Biochemist: The target ends in a tryptophan, right at the edge of the binding site. It is a ParB N-terminal domain-containing protein from Brevibacillus sp. HD3.3A, paired with an 87-residue minibinder.

Target: MTMTTYFDIKNYAGINPVEETKVQELVASMLENGWQGAPILYVEDTGLVTGSHRLEALKRLEKMYDNADEETQSRIDEILSAQIALDVTEIINSFCEENACSYDEIDFSSLRSIFEGTEVEQYAAELAEW

Starting binder: PWTEEEREIFIRLIVIAIRFKRNAREGEDEEEREAIIEALIKLVRKNKDVFPNVDIEEVRRRFKDKDGSSAEVLKELYEQVKQSPQQ

Predicted structure:
């Protein structure tokens, strides 16, 4: 599966309001540790599925760039260029290719396998029990 | 195989279902639940050819009630997408 960067998702609206304190904690964590965790999930031409706070934190890093020292600028560049996002359409297409099936052969029982390893895996697993 | 439009409807319904389970599992947030309901209604309204017999006000009612009928609505819509003409 092909992952994308901040620059491919920067203009999408998040699905939840963001809390300022959580955003500031994420900015600090990213500066210290780089990108951590599972990819942000989105749907091309629609918006985010996950990652509202992390996207806002990335926007804050971009805004900080011009006034940051050289070491911090280099760190921000690494974070913003990292492959950190994944299109839900690509996840489903990859599942269909891997299983030699078409979209109309997918049902809720397939959702756990489709989203395995993603931030929404447990929710997909619960839907699969329906 | 489905048209590109039918694939998009299917993907959006899956995303709505995932948001629904996340909201239910992580302590229901009333604002998020309303947003999920509105996203679902918008999808149905925009795609009446796929969802010709869906009563919008009944969808709203079933999602407002915490009797589990919202899960059945999502499954019913999912099956309608799978049955839509595309071949």
């Amino acid at each position: 599966m092909t992952m994308t960067t901040y620059f491919d998702i920067k203009n999408y609206a998040g699905i939840n309001p963001v809390e300022e304190t959580k955003v500031q904690e994420l900015v600090a964590s990213m500066l210290e540790n780089g990108w951590q965790g599972a990819p942000i999930l989105y749907v091309e031409d629609t918006g985010l599925v996950t990652g509202s706070h992390r996207l806002e934190a990335l926007k804050r890093l971009e805004k900080m760039y011009d006034n940051a020292d050289e070491e911090t600028q280099s760190r921000i560049d690494e974070i913003l260029s990292a492959q950190i996002a994944l299109d839900v359409t690509e996840i489903i297409n990859s599942f269909c290719e891997e299983n030699a099936c078409s979209y109309d052969e997918i049902d809720f029982s397939s959702l756990r396998s489709i989203f395995e390893g993603t931030e929404v895996e447990q929710y997909a697993a619960e839907l699969a029990e329906w | 195989p489905w048209t590109e439009e039918e694939r998009e409807i299917f993907i959006r319904l899956i995303v709505i279902a995932i948001r629904f389970k996340r909201n239910a599992r992580e302590g229901e947030d009333e604002e998020e639940r309303e947003a999920i309901i509105e996203a679902l209604i918008k999808l149905v309204r925009k795609n009446k050819d796929v969802f010709p017999n869906v009563d919008i006000e009944e969808v709203r009612r079933r999602f407002k009630d915490k009797d589990g009928s919202s899960a059945e609505v999502l499954k019913e819509l999912y099956e309608q997408v799978k049955q839509s003409p595309q071949q």

Structural biologist: That tryptophan, W130, meets the binder's first and fourth helices. All structures and effects here are predictions, and none rests on a binding measurement.

Biochemist: In the binder's first helix, A17 rests against the target's L127. What does A17W do?

Structural biologist: The modelled interface deteriorates sharply, and no reliable pose emerges. The space beside L127 is probably too tight for an indole.

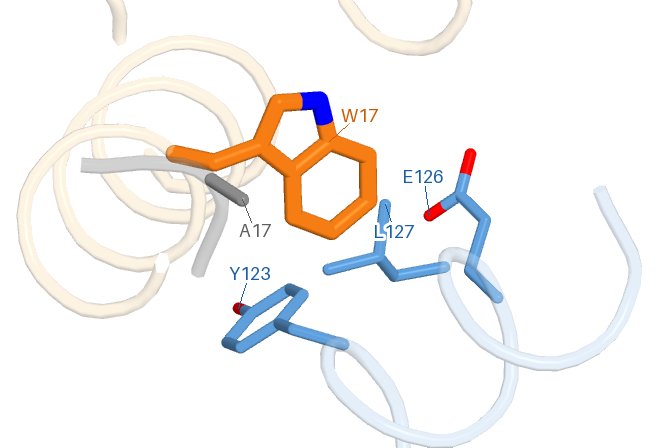
A17W near target Y123, E126 and L127, with the old side chain gray, the new one orange and target residues blue. Each close-up shows one of several predicted models, with close polar atoms joined by dashes; a bond that most other predictions lack is treated as absent in the text.

Biochemist: And R19W, on the same helix? The arginine has no steady partner.

Structural biologist: Computed binding goes up, and this becomes the working design. The tryptophan lies against the target's Y12, I15 and V49 and hydrogen-bonds to the V49 backbone, while binder R22 gains hydrogen bonds to the target's N16 and I15 backbone. The ring appears to cover an unused hydrophobic patch.

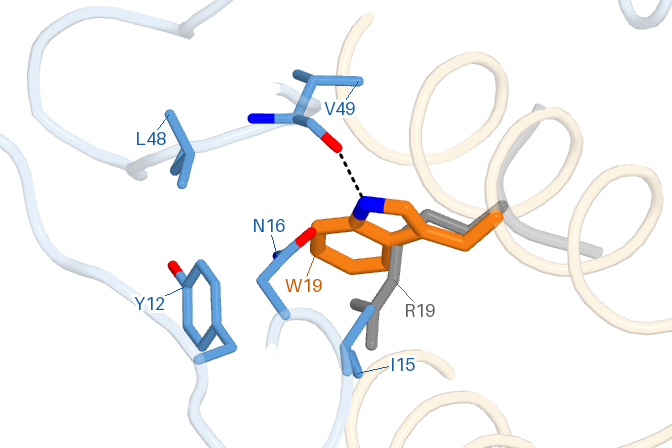
R19W with target Y12, I15, N16, L48 and V49.

Biochemist: What about I18N/R22K? I18 touches the target's F115 and V120, while R22 leans on Y123 and hydrogen-bonds to N16 and the backbones of I15 and V49.

Structural biologist: The pair is computed to be strongly unfavorable, with no dependable pose. Asparagine is polar for that greasy spot, and lysine lacks arginine's spread of hydrogen-bond donors. Either could be responsible.

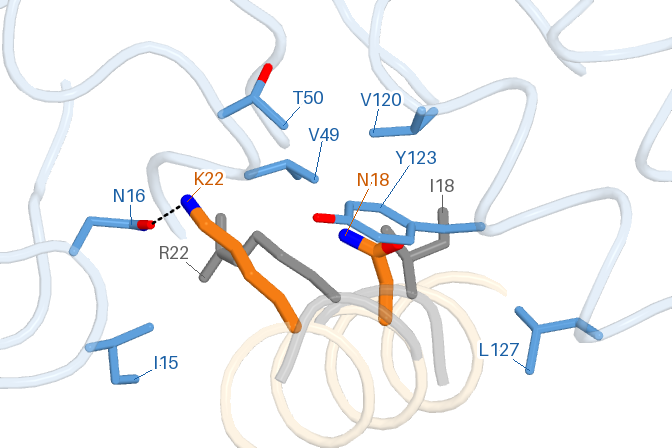
I18N/R22K with target I15, N16, V49, V120 and Y123.

Biochemist: Binder R25 touches the target's Q122 and Y123 and forms a salt bridge with E126. How does R25Y fare?

Structural biologist: Computed binding holds about level, so the working design stays. Tyrosine keeps only the Y123 contact, which suggests the salt bridge is dispensable.

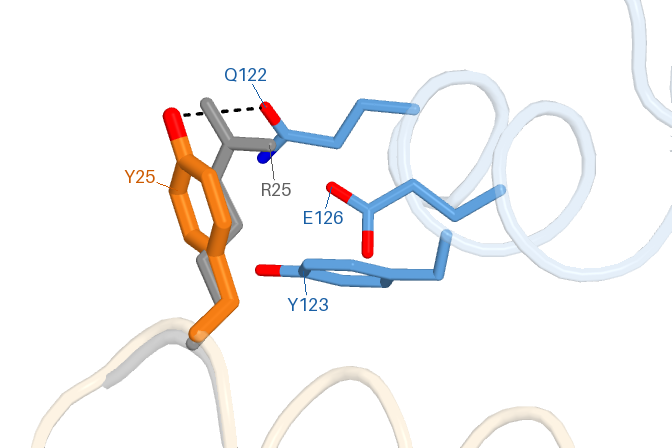
R25Y with target Q122, Y123 and E126.

Biochemist: What of R22N alone, at the arginine linking the target's I15, N16, V49 and Y123?

Structural biologist: It is predicted to diminish binding greatly. Asparagine touches and hydrogen-bonds to Y123, but the other links vanish, the binder shifts, and its I18 leaves the target's F115. The shorter side chain likely cannot span the site.

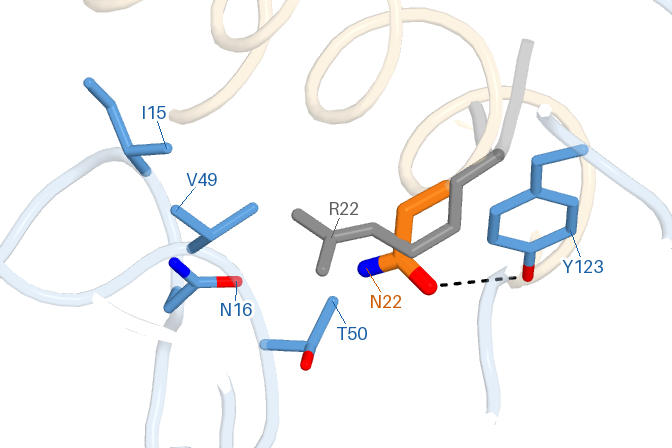
R22N with target I15, N16, V49, T50 and Y123.

Biochemist: Take E6H/R25L. E6 has no regular contact, and R25 still meets the target's Q122, Y123 and E126.

Structural biologist: The modelled interface improves, and both substitutions are carried forward. L25 sits on Y123, while H6 finds no steady partner. Binder I18 regains Y123 and R12 hydrogen-bonds to the target's T46, though K21 loses its salt bridge to E126 and R22 its bond to V49. Similar gains accompany R25Y without benefit, so the contacts leave the improvement unexplained.

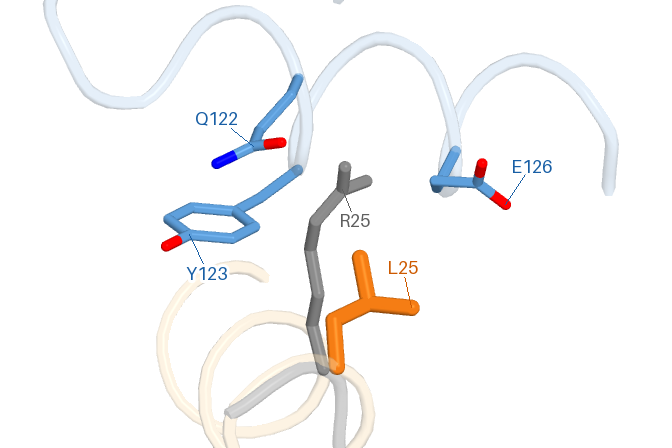
R25L with target Q122, Y123 and E126.

Biochemist: On the binder's fourth helix, L74 touches the target's W130. And L74M?

Structural biologist: Predicted binding is essentially unchanged, and leucine stays. Methionine meets W130 too, so either hydrophobic side chain seems adequate.

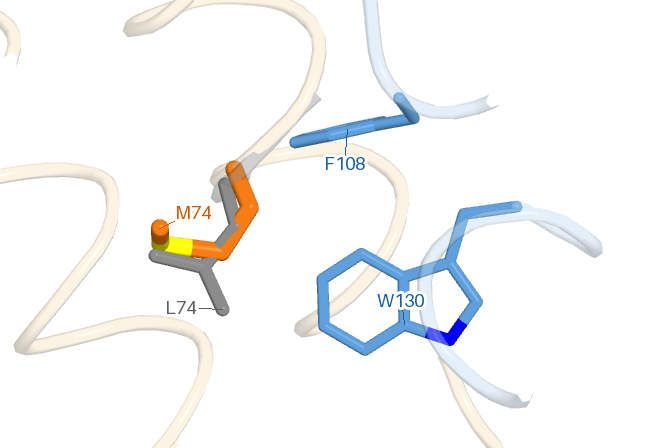
L74M with target F108 and W130.

Biochemist: What happens with R22A? The arginine now bonds to the target's I15 backbone and N16 and rests on Y123.

Structural biologist: Computed binding goes down steeply, and the binder has no credible placement. A methyl group offers neither reach nor hydrogen bonds, which fits the asparagine result.

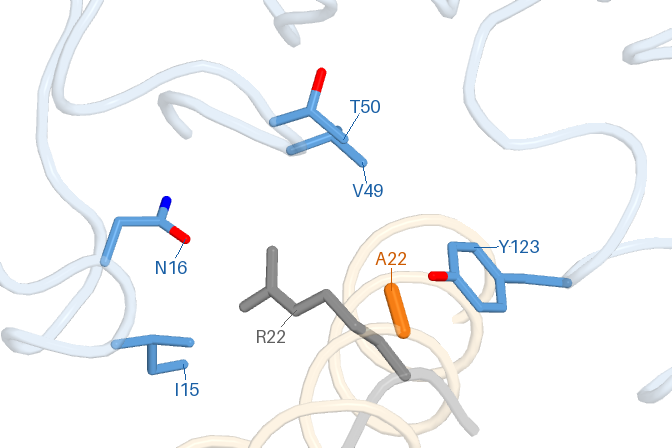
R22A with target I15, N16, V49, T50 and Y123.

Biochemist: How about R12L/L74Q? R12 touches and hydrogen-bonds to the target's T46, and L74 lies on W130.

Structural biologist: This variant is computed to be highly unfavorable and yields no trustworthy pose. Leucine cannot make that hydrogen bond, and glutamine puts a polar amide beside the indole. Their effects cannot be separated.

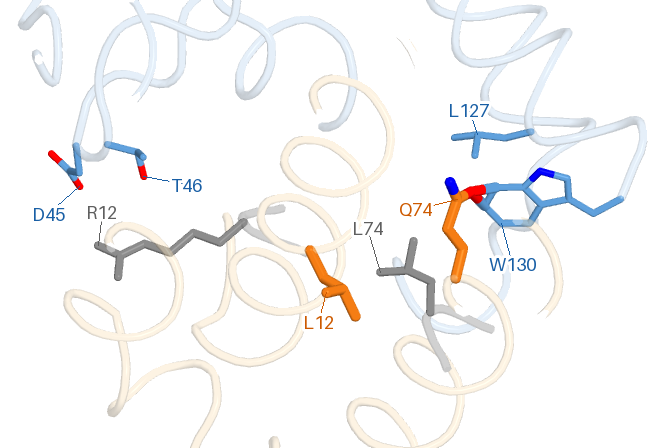
R12L/L74Q with target D45, T46, L127 and W130.

Biochemist: Consider I18A/E32R. I18 contacts the target's F115, V120 and Y123; E32, on the second helix, only grazes G14 and I15.

Structural biologist: The modelled interface deteriorates badly. R32 reaches the target's I15 and P17 and bonds to the I15 backbone, but A18 merely brushes Y123 and L127. Lost hydrophobic packing is the likelier cause, though it is not isolated.

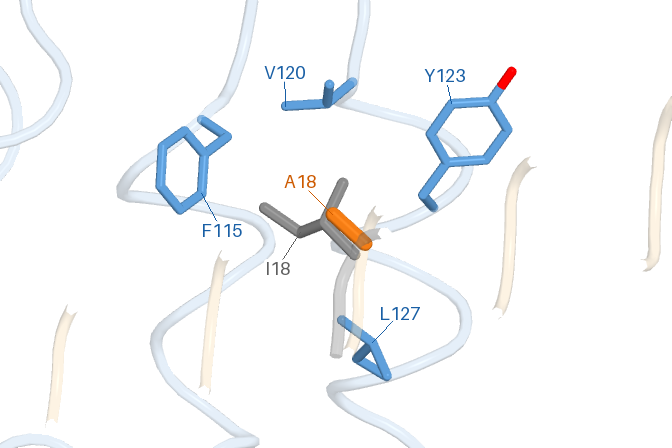
I18A with target F115, V120, Y123 and L127.

Biochemist: Binder E8 sits near the target's D45, another negative charge. What does E8K give?

Structural biologist: No real change in computed binding, and it is not kept. Lysine does form a salt bridge with D45, but such pairs often add little where water competes.

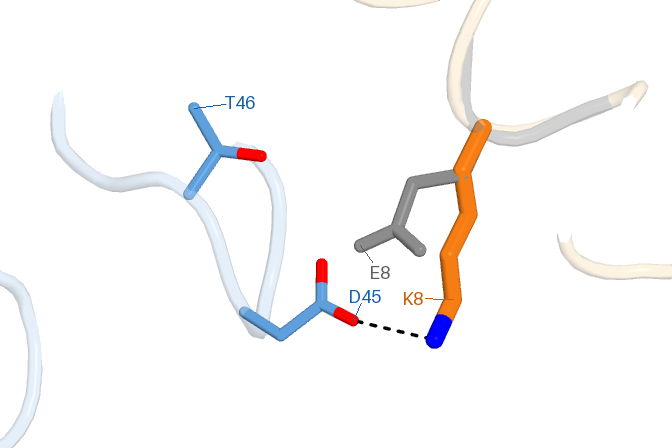
E8K with target D45 and T46.

Biochemist: And K21R? The lysine lies along the target's Y123, E126, L127 and W130.

Structural biologist: The substitution is computed to be neutral, so lysine remains. Arginine keeps the three hydrophobic neighbors and forms a salt bridge with E126. Either long, positive side chain apparently serves.

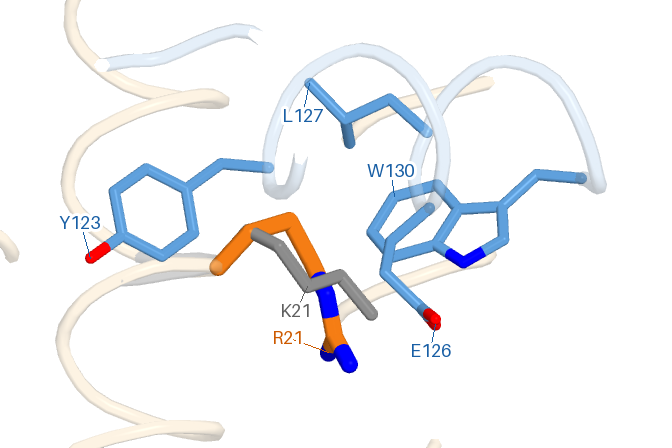
K21R with target Y123, E126, L127 and W130.

Biochemist: What about E8Q/L25N, with E8 near the target's D45 and L25 on Y123?

Structural biologist: The modelled interface is about as good as before, and neither is adopted. Q8 skims the target's V43 and T89, and N25 touches Y123 and hydrogen-bonds to E126. Binder K21 recovers its salt bridge but leaves W130. Position 25 seems not to require a hydrophobic residue.

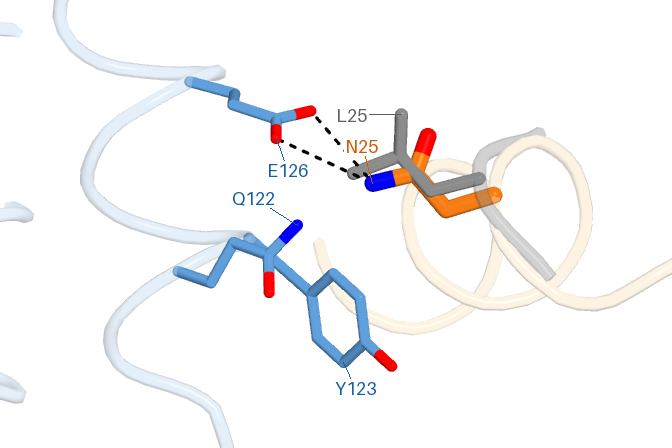
L25N with target Q122, Y123 and E126.

Biochemist: How does F10Y/K82H do? F10 nestles against the target's Y103 and I106, and K82 hydrogen-bonds to the I106 backbone.

Structural biologist: Computed binding goes down. Y10 keeps both neighbors, both new residues bond to the I106 backbone, and H82 touches the target's D104. The contacts offer no clear reason for the decline.

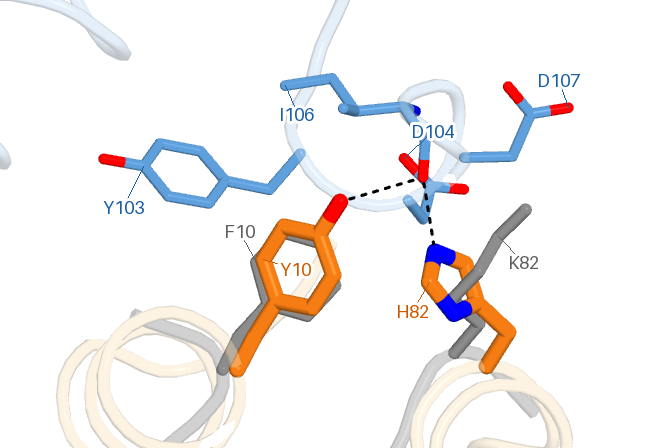
F10Y/K82H with target Y103, D104, I106 and D107.

Biochemist: Then Y78M/Q80N, on the fourth helix? Y78 touches the target's D107 and F108, while Q80 has no lasting contact.

Structural biologist: The pair is predicted to boost binding and joins the working design. M78 keeps F108, and N80 stays uninvolved. Binder A17 and L74 now also reach F108, and W2 hydrogen-bonds to the target's D104. Flexible methionine may let the helices close around F108, but a contribution from Q80N cannot be excluded.

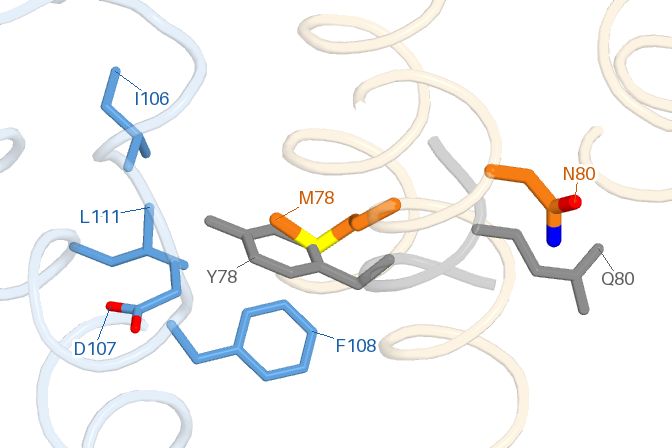
Y78M/Q80N with target I106, D107, F108 and L111.

Biochemist: And R22A/S70M? R22 holds the target's I15, N16 and Y123, and S70 has no stable partner.

Structural biologist: The modelled interface deteriorates severely, leaving no convincing pose. Losing the arginine is probably enough, given R22A alone, so little can be said about M70.

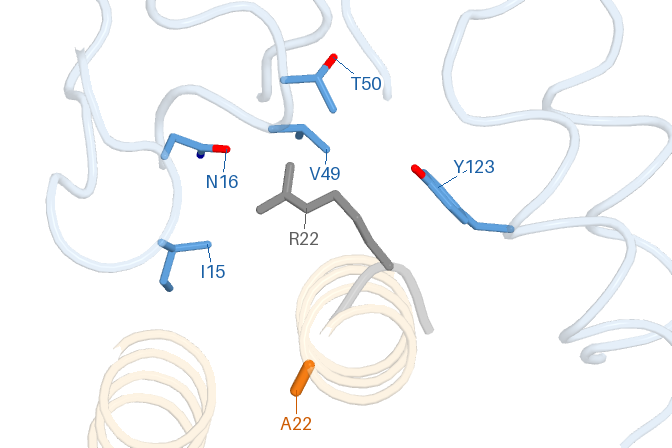
R22A overlaid on the earlier design's pose, with target I15, N16, V49, T50 and Y123.

Biochemist: What about R22A/A71K? R22 has those same partners, and A71 touches the target's W130.

Structural biologist: Computed binding again goes far down, without a reliable pose. Lysine might crowd W130, but the missing arginine would mask that.

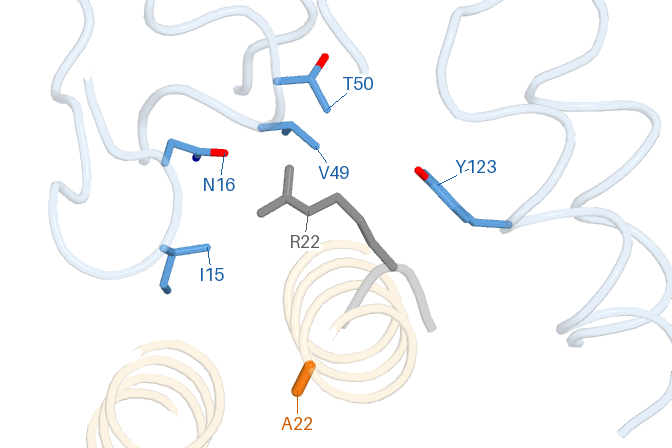
R22A superimposed on the earlier design's pose, with target I15, N16, V49, T50 and Y123.

Biochemist: Take E32Q/S84A. E32 is in faint contact with the target's G14 and I15, and S84, in the binder's tail, has no consistent contact.

Structural biologist: Predicted binding stays much the same, as does the working design. Q32 touches I15 and bonds to its backbone, A84 remains unengaged, and binder W2 loses its bond to D104. The small changes may cancel.

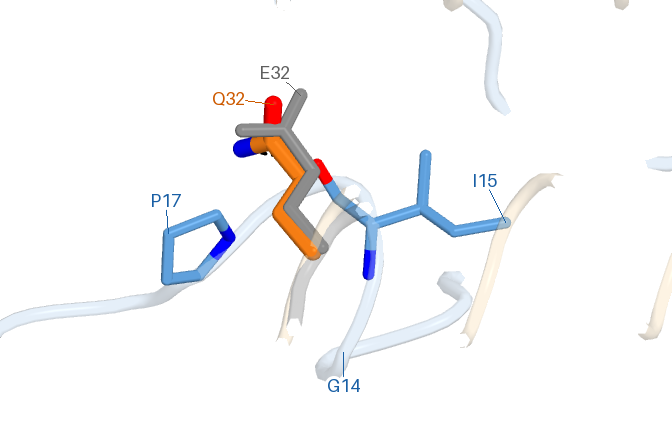
E32Q with target G14, I15 and P17.

Biochemist: And W19Y/K21D? W19 covers the target's Y12, I15 and V49 and bonds to the V49 backbone; K21 runs along Y123, E126, L127 and W130.

Structural biologist: Together they are predicted to diminish binding substantially. Y19 retains the packing and bonds to the target's L48 backbone instead. D21 loses W130 and places a negative charge beside E126. That repulsion is a plausible cause, though the smaller ring may also matter.

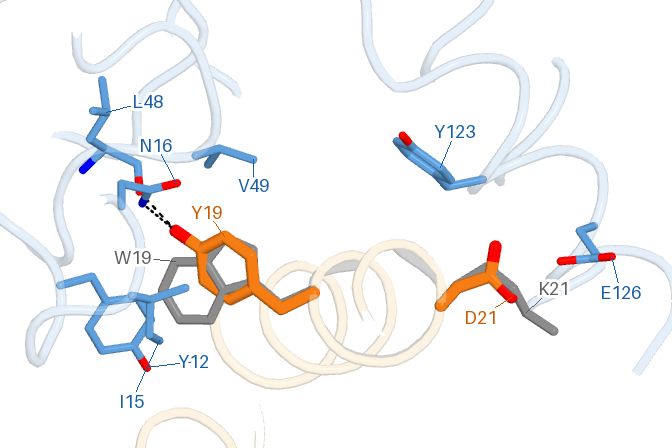
W19Y/K21D with target Y12, I15, L48, V49, Y123 and E126.

Biochemist: Which design comes out best overall?

Structural biologist: The one carrying E6H/R19W/R25L/Y78M/Q80N. Its interface is confidently modelled, and its computed binding is far above that of the starting design.

Final binder: PWTEEHREIFIRLIVIAIWFKRNALEGEDEEEREAIIEALIKLVRKNKDVFPNVDIEEVRRRFKDKDGSSAEVLKELMENVKQSPQQ

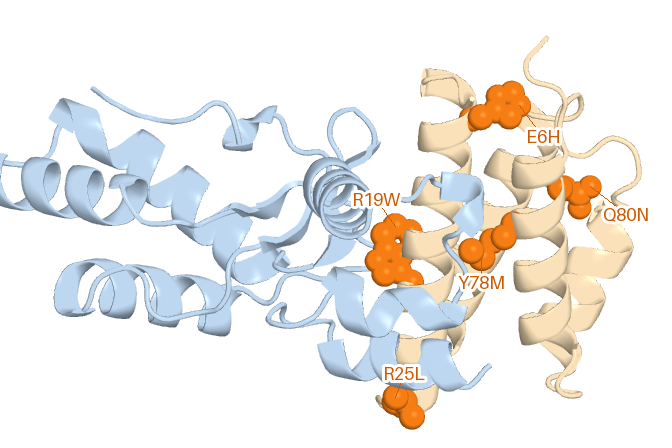
The final complex, with the target pale blue, the binder pale orange and side chains that differ from the start as orange spheres.

Biochemist: So what does this target want from a binder?

Structural biologist: The predictions favor a hydrophobic face on the first helix. Binder F10, I11, I14, V15 and I18 cover a surface that includes the target's V43, V49, Y103, I106, L111, F115 and V120, although several of them are never varied. Tryptophan at 19 suits the patch formed by the target's Y12, I15 and V49. Arginine at 22 links the target's I15 and N16 to Y123, and every variant lacking it fares much worse.

They also favor a small residue at 17, lysine or arginine at 21 beside the target's E126, and leucine or methionine at 74 against W130. Methionine at 78 fits beside the target's F108, with the credit shared with Q80N. Positions 8 and 25 look permissive, and extra salt bridges bring no clear predicted gain.

Avoid bulk at 17 and a shorter side chain at 22. On the weaker evidence of paired substitutions, also avoid a small or polar residue at 18, a negative charge at 21, and losing R12 together with the hydrophobic side chain at 74.